An arginine on a strand of the ribonuclease P protein component from Propionibacteriaceae was the most distinctive residue of the site, held by side chains and backbone from the heavy chain of an antibody Fv. The designs below varied that Fv. Every gain, loss or lack of change was a computational estimate, and the structures were likewise computed rather than measured.

Target sequence: MLPAALRMRSAAEFRRTISSGVRSGRSTLVVHAHQPVTDGGGTTTVGFVVSKAVGGAVVRNRVKRRLRHLSVPLLAETPAGTRVVVRALPPAATAPELGNDLRGAWHGCLRKLAAYRPKQPAPETARR

Starting Fv: VH: QVQLVQSGAEVKKPGASVKVSCKASGYNIDVYDLNWMRQAPGQGLEWMGWIITVIDDPTYADKFQGRVTFTLDTSISTAYMELSRLRSDDTAVYYCAREALTDYPGALEKWGQGTLVTVSS VL: DVVMTQSPLSLPVTLGQPASISCRSSQSLLNRFGTNKLHWYLQKPGQSPQLLIYLASNRAWGVPDRFSGSGSGTDFTLKISRVEAEDVGVYYCMQTVQSPYTFGQGTKLEIK

In silico complex, binder last:
């Protein structure tokens, strides 16, 4: 069960993570990850968005629940202050590889974050 | 076949508004993020903003803030750009374009055919 | 705003000869993750722009290998090793490192 404290709630955080972060894609989903410099070691959070092309509300809610469950062990290995957004694509509704895709894309983002060494503070404003 | 099909040319008077549509064919509009550009006759390209389609969250270039609105109708796989209080210098071809593959942040792989908007008195 | 400056603005070329287009930015296009957020487009006469090069040096799908991109930071180059008739049009560079995203003025390539 994903604790409520680890759930991303702010529309601005979703926007900033998607627009300013790194991304890694698989057939069933895309993971976005961002480490805001100004947030300095705050709580890592995860948010989930599901394309309407995935299915109706029941299907989309089921996909969200599965992704929340699968994300718990991944959050435990994620550095503090990381913002993660998981974007489910149409194959997520039925594909048996959802868990492997989430792990692969999530680790792909963590590798990209670790490989980059920022030289400047993060750009102002997340509204971009 | 993946296409972005835009609405037809429009002629408007100064002070009016225009709403340009961009229909995704061969995929659903909220799967990839969408950008809007324009190109005045004989001029270069100008970015107007983008929309994170899956969360319906637009960002507008400061120049257009307050005059432009991006919206989506996912039931018909269509995005819209509405520009209000038109001036003669808003005469341009308007384009929608989606981001490339998921690992191409910001690159615009697929463009609509363009919509000419002419603003004249 | 990041200003993108292309040179030359007009580029007449003999068929089969190489061509080179420069794009310079008023500030670095390296994002905080070390990626150059610079893309190249070709707009053929009467058509929409089409993506040629993304992230400075990667060819988009279906783009011939006679096109190549190079550069980093503020100075970028698009090269065509042997110009063909189908390469006629206006070439644009675009930065997506910060809002507002901006384009160069365009380079019109013509066959002499």
């Amino acid at each position: 069960m994903l604790p409520a404290a680890l759930r991303m709630r702010s529309a601005a955080e979703f926007r900033r993570t998607i627009s300013s972060g790194v991304r890694s894609g698989r057939s069933t989903l895309v993971v976005h990850a961002h480490q805001p410099v100004t947030d300095g070691g705050g709580t890592t959070t995860v948010g989930f968005v599901v394309s309407k092309a995935v299915g109706g509300a029941v299907v989309r809610n089921r996909v969200k629940r599965r992704l929340r469950h699968l994300s718990v062990p991944l959050l435990a290995e994620t550095p503090a202050g990381t913002r993660v957004v998981v974007r489910a694509l149409p194959p997520a509704a039925t594909a048996p590889e959802l868990g492997n895709d989430l792990r692969g894309a999530w680790h792909g983002c963590l590798r990209k974050l670790a490989a980059y060494r920022p030289k400047q503070p993060a750009p102002e404003t997340a509204r971009r | 076949q993946v296409q972005l099909v835009q609405s037809g040319a429009e002629v408007k008077k100064p002070g009016a508004s225009v709403k340009v549509s961009c229909k995704a064919s061969g995929y659903n509009i909220d799967v990839y993020d969408l950008n809007w550009m324009r190109q005045a006759p004989g001029q270069g390209l100008e970015w107007m903003g983008w929309i994170i389609t899956v969360i319906d969250d637009p960002t507008y270039a400061d120049k257009f803030q307050g005059r432009v609105t991006f919206t989506l109708d996912t039931s018909i796989s269509t995005a819209y750009m509405e520009l209000s209080r038109l001036r003669s210098d808003d005469t341009a071809v308007y384009y929608c374009a989606r981001e490339a593959l998921t690992d191409y942040p910001g690159a615009l792989e697929k463009w609509g055919q363009g919509t000419l908007v002419t603003v004249s008195s | 705003d990041v200003v993108m400056t292309q040179s030359p603005l007009s580029l007449p070329v003999t068929l089969g000869q190489p061509a080179s287009i420069s794009c310079r930015s008023s500030q670095s296009l390296l994002n905080r993750f070390g990626t150059n957020k610079l893309h190249w487009y070709l707009q053929k006469p009467g058509q929409s722009p089409q993506l040629l090069i993304y992230l400075a040096s990667n060819r988009a799908w279906g783009v011939p290998d006679r096109f190549s991109g190079s550069g980093s930071g503020t100075d970028f180059t698009l090269k065509i090793s042997r110009v063909e008739a189908e390469d006629v049009g206006v070439y644009y560079c675009m930065q997506t490192v910060q809002s507002p995203y901006t384009f160069g003025q365009g380079t019109k390539l013509e066959i002499k």

The prefixes H: and L: mark the antibody's heavy and light chains, each numbered sequentially, and numbered residues without a prefix belong to the target. The arginine, Arg87, faced CDR-H1 and CDR-H2. CDR-H2 also met a helix bearing Arg15, Ile18 and Ser19, while CDR-H3 reached Arg23 and CDR-L1 lay against a patch including Val22. Each substitution was made in the working design, the best so far, and compared with it.

## Design 1: H:Val31 to Leu

Changing H:Val31 to Leu in CDR-H1 weakened predicted binding. Valine had hydrogen-bonded to Arg87 through its backbone, which leucine could in principle also do. The variant could not be placed reliably on the target, so its contacts were unknown, but the longer side chain may have pushed that backbone out of position.

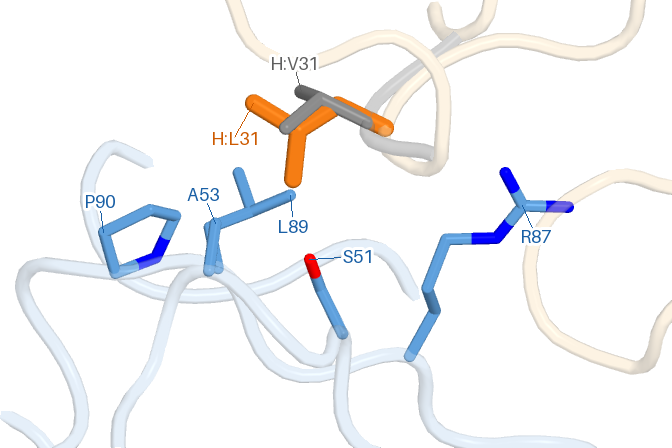
H:Val31 to Leu, with the old side chain in gray, the new one in orange, and target residues including Arg87, Leu89 and Pro90 in blue. In every panel, a dashed line is a polar contact in that particular model; only those that persist from model to model count as bonds in the text.

## Design 2: H:Ile52 to Tyr

The calculation disfavored H:Ile52 to Tyr, in CDR-H2. Isoleucine had rested against Arg15 and Ile18 of the target helix. No dependable arrangement emerged for tyrosine, whose rigid ring was perhaps too bulky for that space.

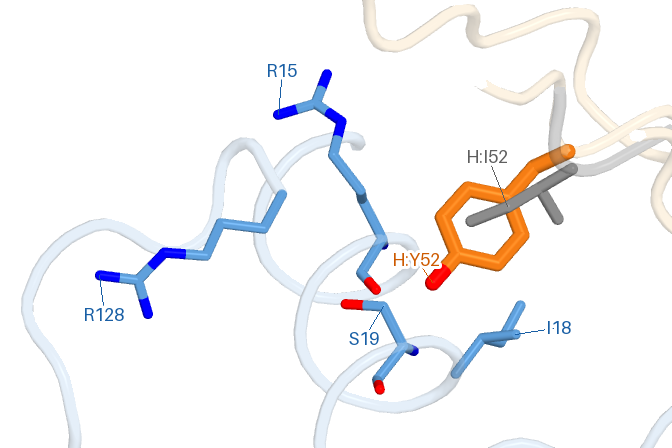
H:Ile52 to Tyr, overlaid on the earlier design's pose, with Arg15, Ile18 and Ser19.

## Design 3: H:Asp57 to Lys

With H:Asp57 to Lys, also in CDR-H2, computed binding went down. Aspartate had formed a salt bridge with Arg15. The new complex was too uncertain to interpret, although repulsion between lysine and that arginine, both positively charged, was a plausible cause.

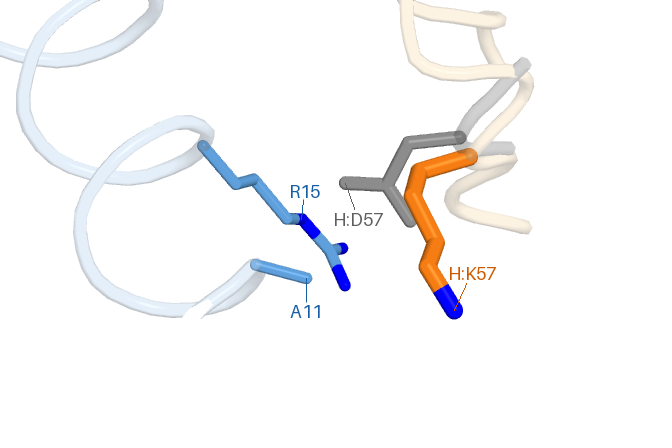
H:Asp57 to Lys, shown with Ala11 and Arg15.

## Design 4: H:Asp30 to Ser

The substitution H:Asp30 to Ser made the Fv less likely to bind, by the model. This CDR-H1 aspartate had sat against Ser51 and hydrogen-bonded to it and to the Lys52 backbone, while its own backbone bonded to Arg87. Serine's contacts could not be established. Being shorter and uncharged, it probably could not reproduce the bonds of a carboxylate.

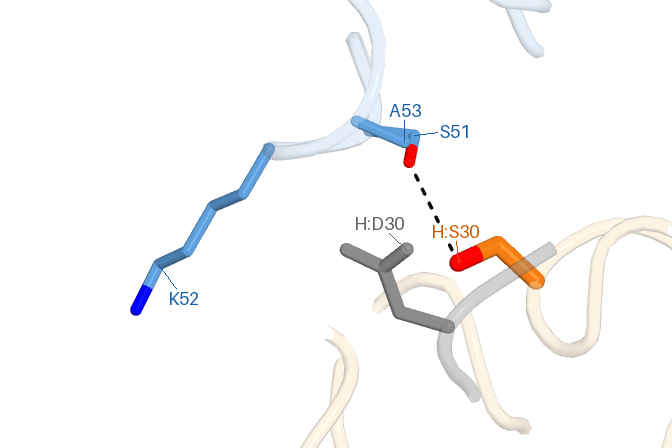
H:Asp30 to Ser, shown with Ser51, Lys52 and Ala53.

## Design 5: H:Ile52 to Arg

H:Ile52 to Arg was predicted to destabilize the complex. The model offered no trustworthy geometry to compare with isoleucine's fit against Arg15 and Ile18. Repulsion from Arg15 may have contributed, but neutral tyrosine had also fared worse, so excess size or a lost aliphatic fit better explained both results.

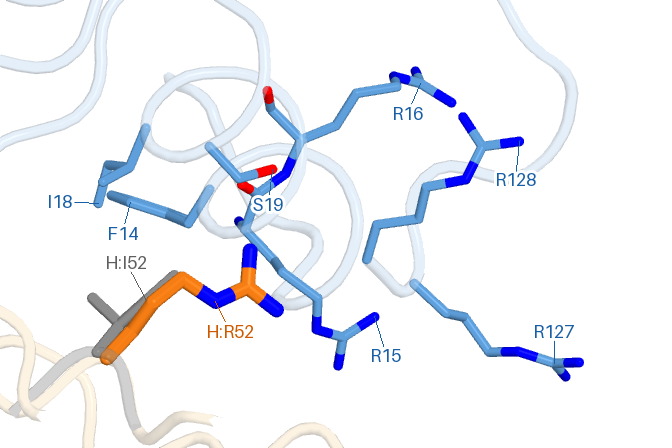
H:Ile52 to Arg, superimposed on the earlier design's pose, with Arg15, Arg16, Ile18 and Ser19.

## Design 6: H:Asp33 to Ile

Predicted binding was weaker after H:Asp33 to Ile, in CDR-H1. Aspartate had paired with Arg87 in a salt bridge. The variant's placement was unresolved, but a hydrocarbon side chain cannot offset a positive charge, and the arginine was probably left without its partner.

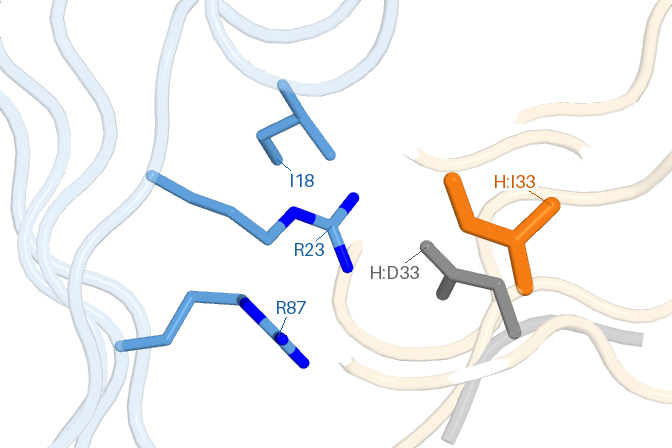
H:Asp33 to Ile, shown with Ile18, Arg23 and Arg87.

## Design 7: H:Val54 to Glu

H:Val54 to Glu sent computed binding down sharply. This CDR-H2 valine had nestled against Val49 and Arg87, and the model settled on no convincing position for the variant. A glutamate near an arginine might seem attractive, but burying its charge against nonpolar Val49 probably cost more than any pairing could repay. The starting Fv remained the working design.

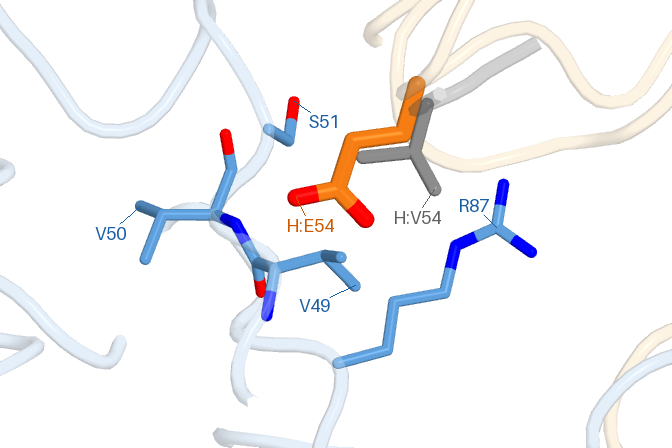
H:Val54 to Glu, overlaid on the earlier design's pose, with Val49, Val50, Ser51 and Arg87.

## Design 8: H:Asn28 to Ala

The calculation strongly favored H:Asn28 to Ala, in CDR-H1, and this became the working design. Asparagine had leaned on Ala53, whereas alanine only grazed it. Removing a polar amide from beside a nonpolar methyl group may have helped, but the contacts did not explain so large a gain.

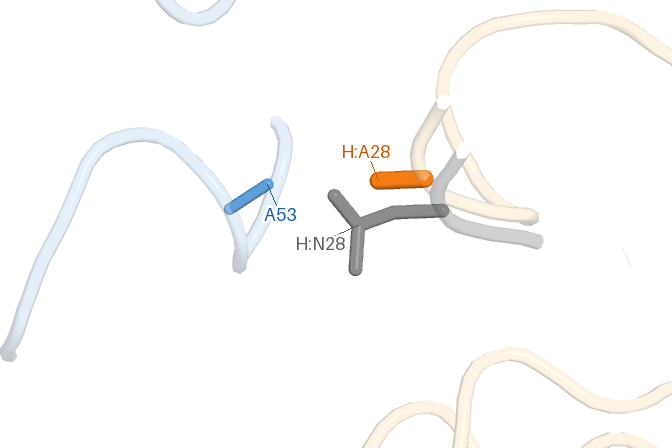
H:Asn28 to Ala, shown with Ala53.

## Design 9: H:Thr53 to Gln

By the model, H:Thr53 to Gln left the Fv less likely to bind, so it was not kept. The CDR-H2 threonine had hydrogen-bonded to Arg87, while glutamine made no lasting contact with the target. H:Leu101 came into contact with Arg87, but the H:Asp30 backbone lost its bond to that residue. Glutamine can form hydrogen bonds too, so its extra length was the likelier problem.

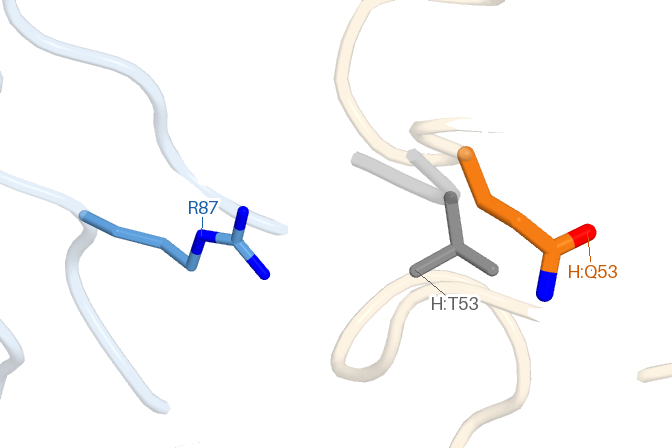
H:Thr53 to Gln, shown with Arg87.

## Design 10: H:Asp57 to Ser

H:Asp57 to Ser was predicted to stabilize the complex and was carried forward. Aspartate had lain against Arg15 and formed a salt bridge with it; serine made a hydrogen bond instead. Nearby, H:Ile55 gained contact with Phe14 and Arg15, suggesting that the smaller residue let the loop settle against the helix. The salt bridge thus appeared dispensable, and lysine's earlier penalty more likely came from its positive charge.

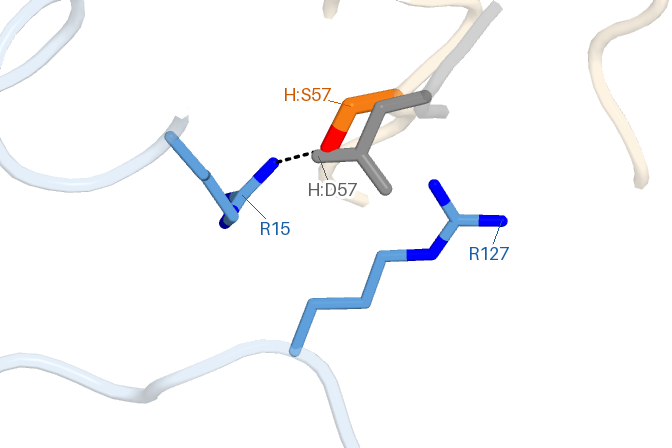
H:Asp57 to Ser, shown with Arg15 and Arg127.

## Design 11: L:Phe33 to Tyr

With L:Phe33 to Tyr, in CDR-L1, predicted binding was stronger, and the substitution joined the working design. Phenylalanine had touched Val22 and Tyr116. Tyrosine fitted against Val22, His34 and Leu113, and hydrogen-bonded to His34 and the Gln35 backbone. Its hydroxyl probably supplied the advantage, anchoring a ring that still covered nonpolar surface.

Elsewhere, L:Arg32 met His34 and H:Ser57 came to rest against Arg15, while H:Ile55 lost its recent contacts with Phe14 and Arg15.

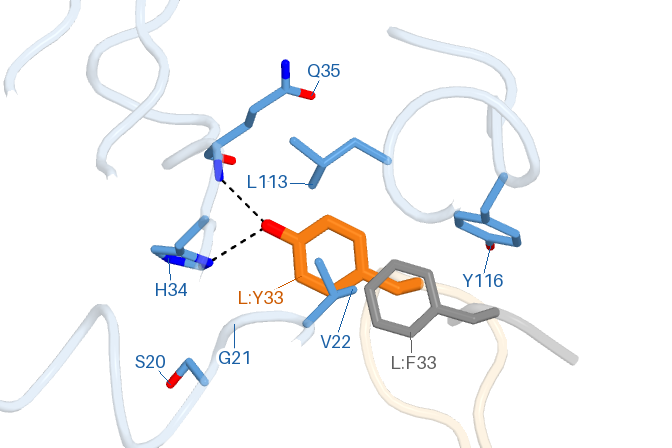
L:Phe33 to Tyr, shown with Val22, His34, Gln35, Leu113 and Tyr116.

## Design 12: H:Ser57 to Tyr

Computed binding stayed about level after H:Ser57 to Tyr, and serine was retained. Tyrosine kept contact with Arg15 and reached Ala11, but gave up serine's hydrogen bond to the arginine. The broader contact may have roughly balanced that loss.

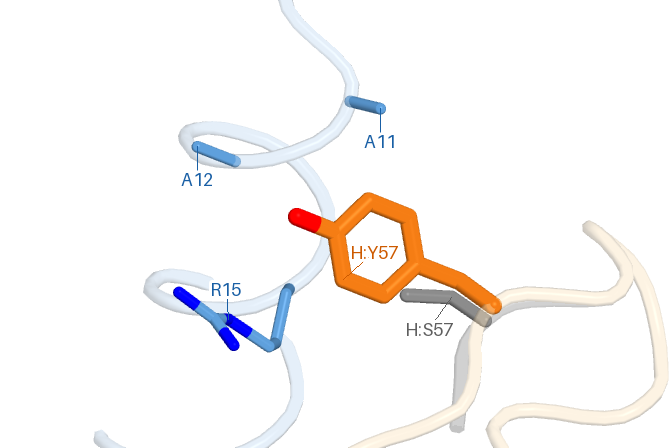
H:Ser57 to Tyr, shown with Ala11, Ala12 and Arg15.

## Design 13: H:Pro105 to Ala

H:Pro105 to Ala, in CDR-H3, was neither favored nor disfavored by the calculation, so proline stayed. Both residues lay against Arg23, although L:Arg32 lost touch with His34 in the variant. Proline's ring restricts the backbone, but that rigidity seemed to matter little here.

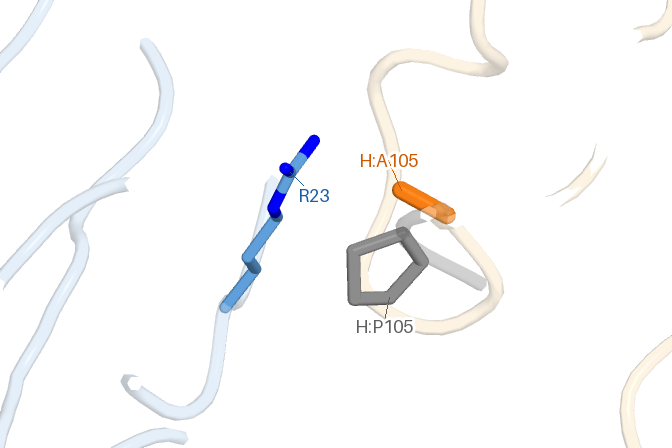
H:Pro105 to Ala, shown with Arg23.

## Design 14: H:Asp33 to Met

Changing H:Asp33 to Met weakened predicted binding, and the working design kept its aspartate. In place of the salt bridge to Arg87, methionine merely brushed Arg23. The hydrogen bonds to Arg87 from H:Thr53 and the H:Asp30 backbone also disappeared. Together with the isoleucine result, this suggested that the aspartate both offset the arginine's charge and positioned it for its other partners.

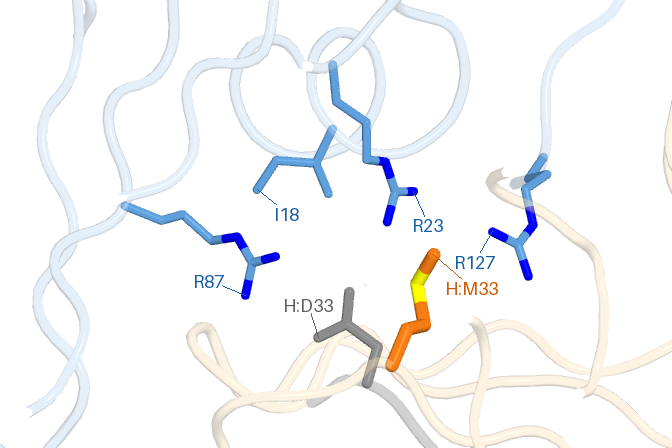
H:Asp33 to Met, shown with Ile18, Arg23 and Arg87.

## The resulting Fv

The best design overall was design 11, which combined H:Asn28 to Ala, H:Asp57 to Ser and L:Phe33 to Tyr. Its predicted binding was far stronger than that of the starting Fv, and its interface was modelled with confidence.

Final Fv: VH: QVQLVQSGAEVKKPGASVKVSCKASGYAIDVYDLNWMRQAPGQGLEWMGWIITVIDSPTYADKFQGRVTFTLDTSISTAYMELSRLRSDDTAVYYCAREALTDYPGALEKWGQGTLVTVSS VL: DVVMTQSPLSLPVTLGQPASISCRSSQSLLNRYGTNKLHWYLQKPGQSPQLLIYLASNRAWGVPDRFSGSGSGTDFTLKISRVEAEDVGVYYCMQTVQSPYTFGQGTKLEIK

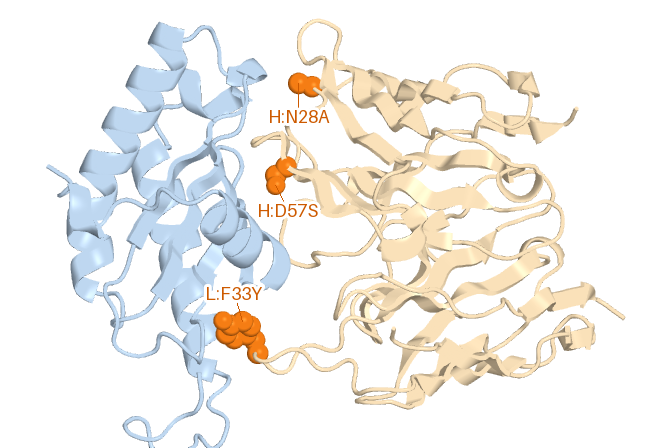
The whole final complex, with the target in pale blue, the Fv in pale orange, and the side chains that differ from the start as orange spheres.

## What the predictions favored

Around Arg87, the predictions favored an acidic partner at H:Asp33, a short hydrogen-bonding side chain at H:Thr53, and a carboxylate at H:Asp30 to engage Ser51 and the Lys52 backbone. Compact aliphatic residues did best at H:Val31, H:Ile52 and H:Val54, though few alternatives were tried.

Elsewhere, they preferred small, nonpolar H:Ala28, a neutral hydroxyl-bearing residue such as H:Ser57 beside Arg15, and an aromatic ring able to hydrogen-bond at L:Tyr33. In the final model, CDR-H3 also made backbone hydrogen bonds to Arg23, nonpolar contacts through H:Leu101, and a salt bridge from H:Asp103 to Lys112, none of which was tested directly.

The changes to avoid, by the model, were removing the charge that paired with Arg87, shortening H:Asp30, enlarging H:Val31, H:Ile52 or H:Thr53, placing a positive charge beside Arg15, and above all putting an acid where H:Val54 met Val49.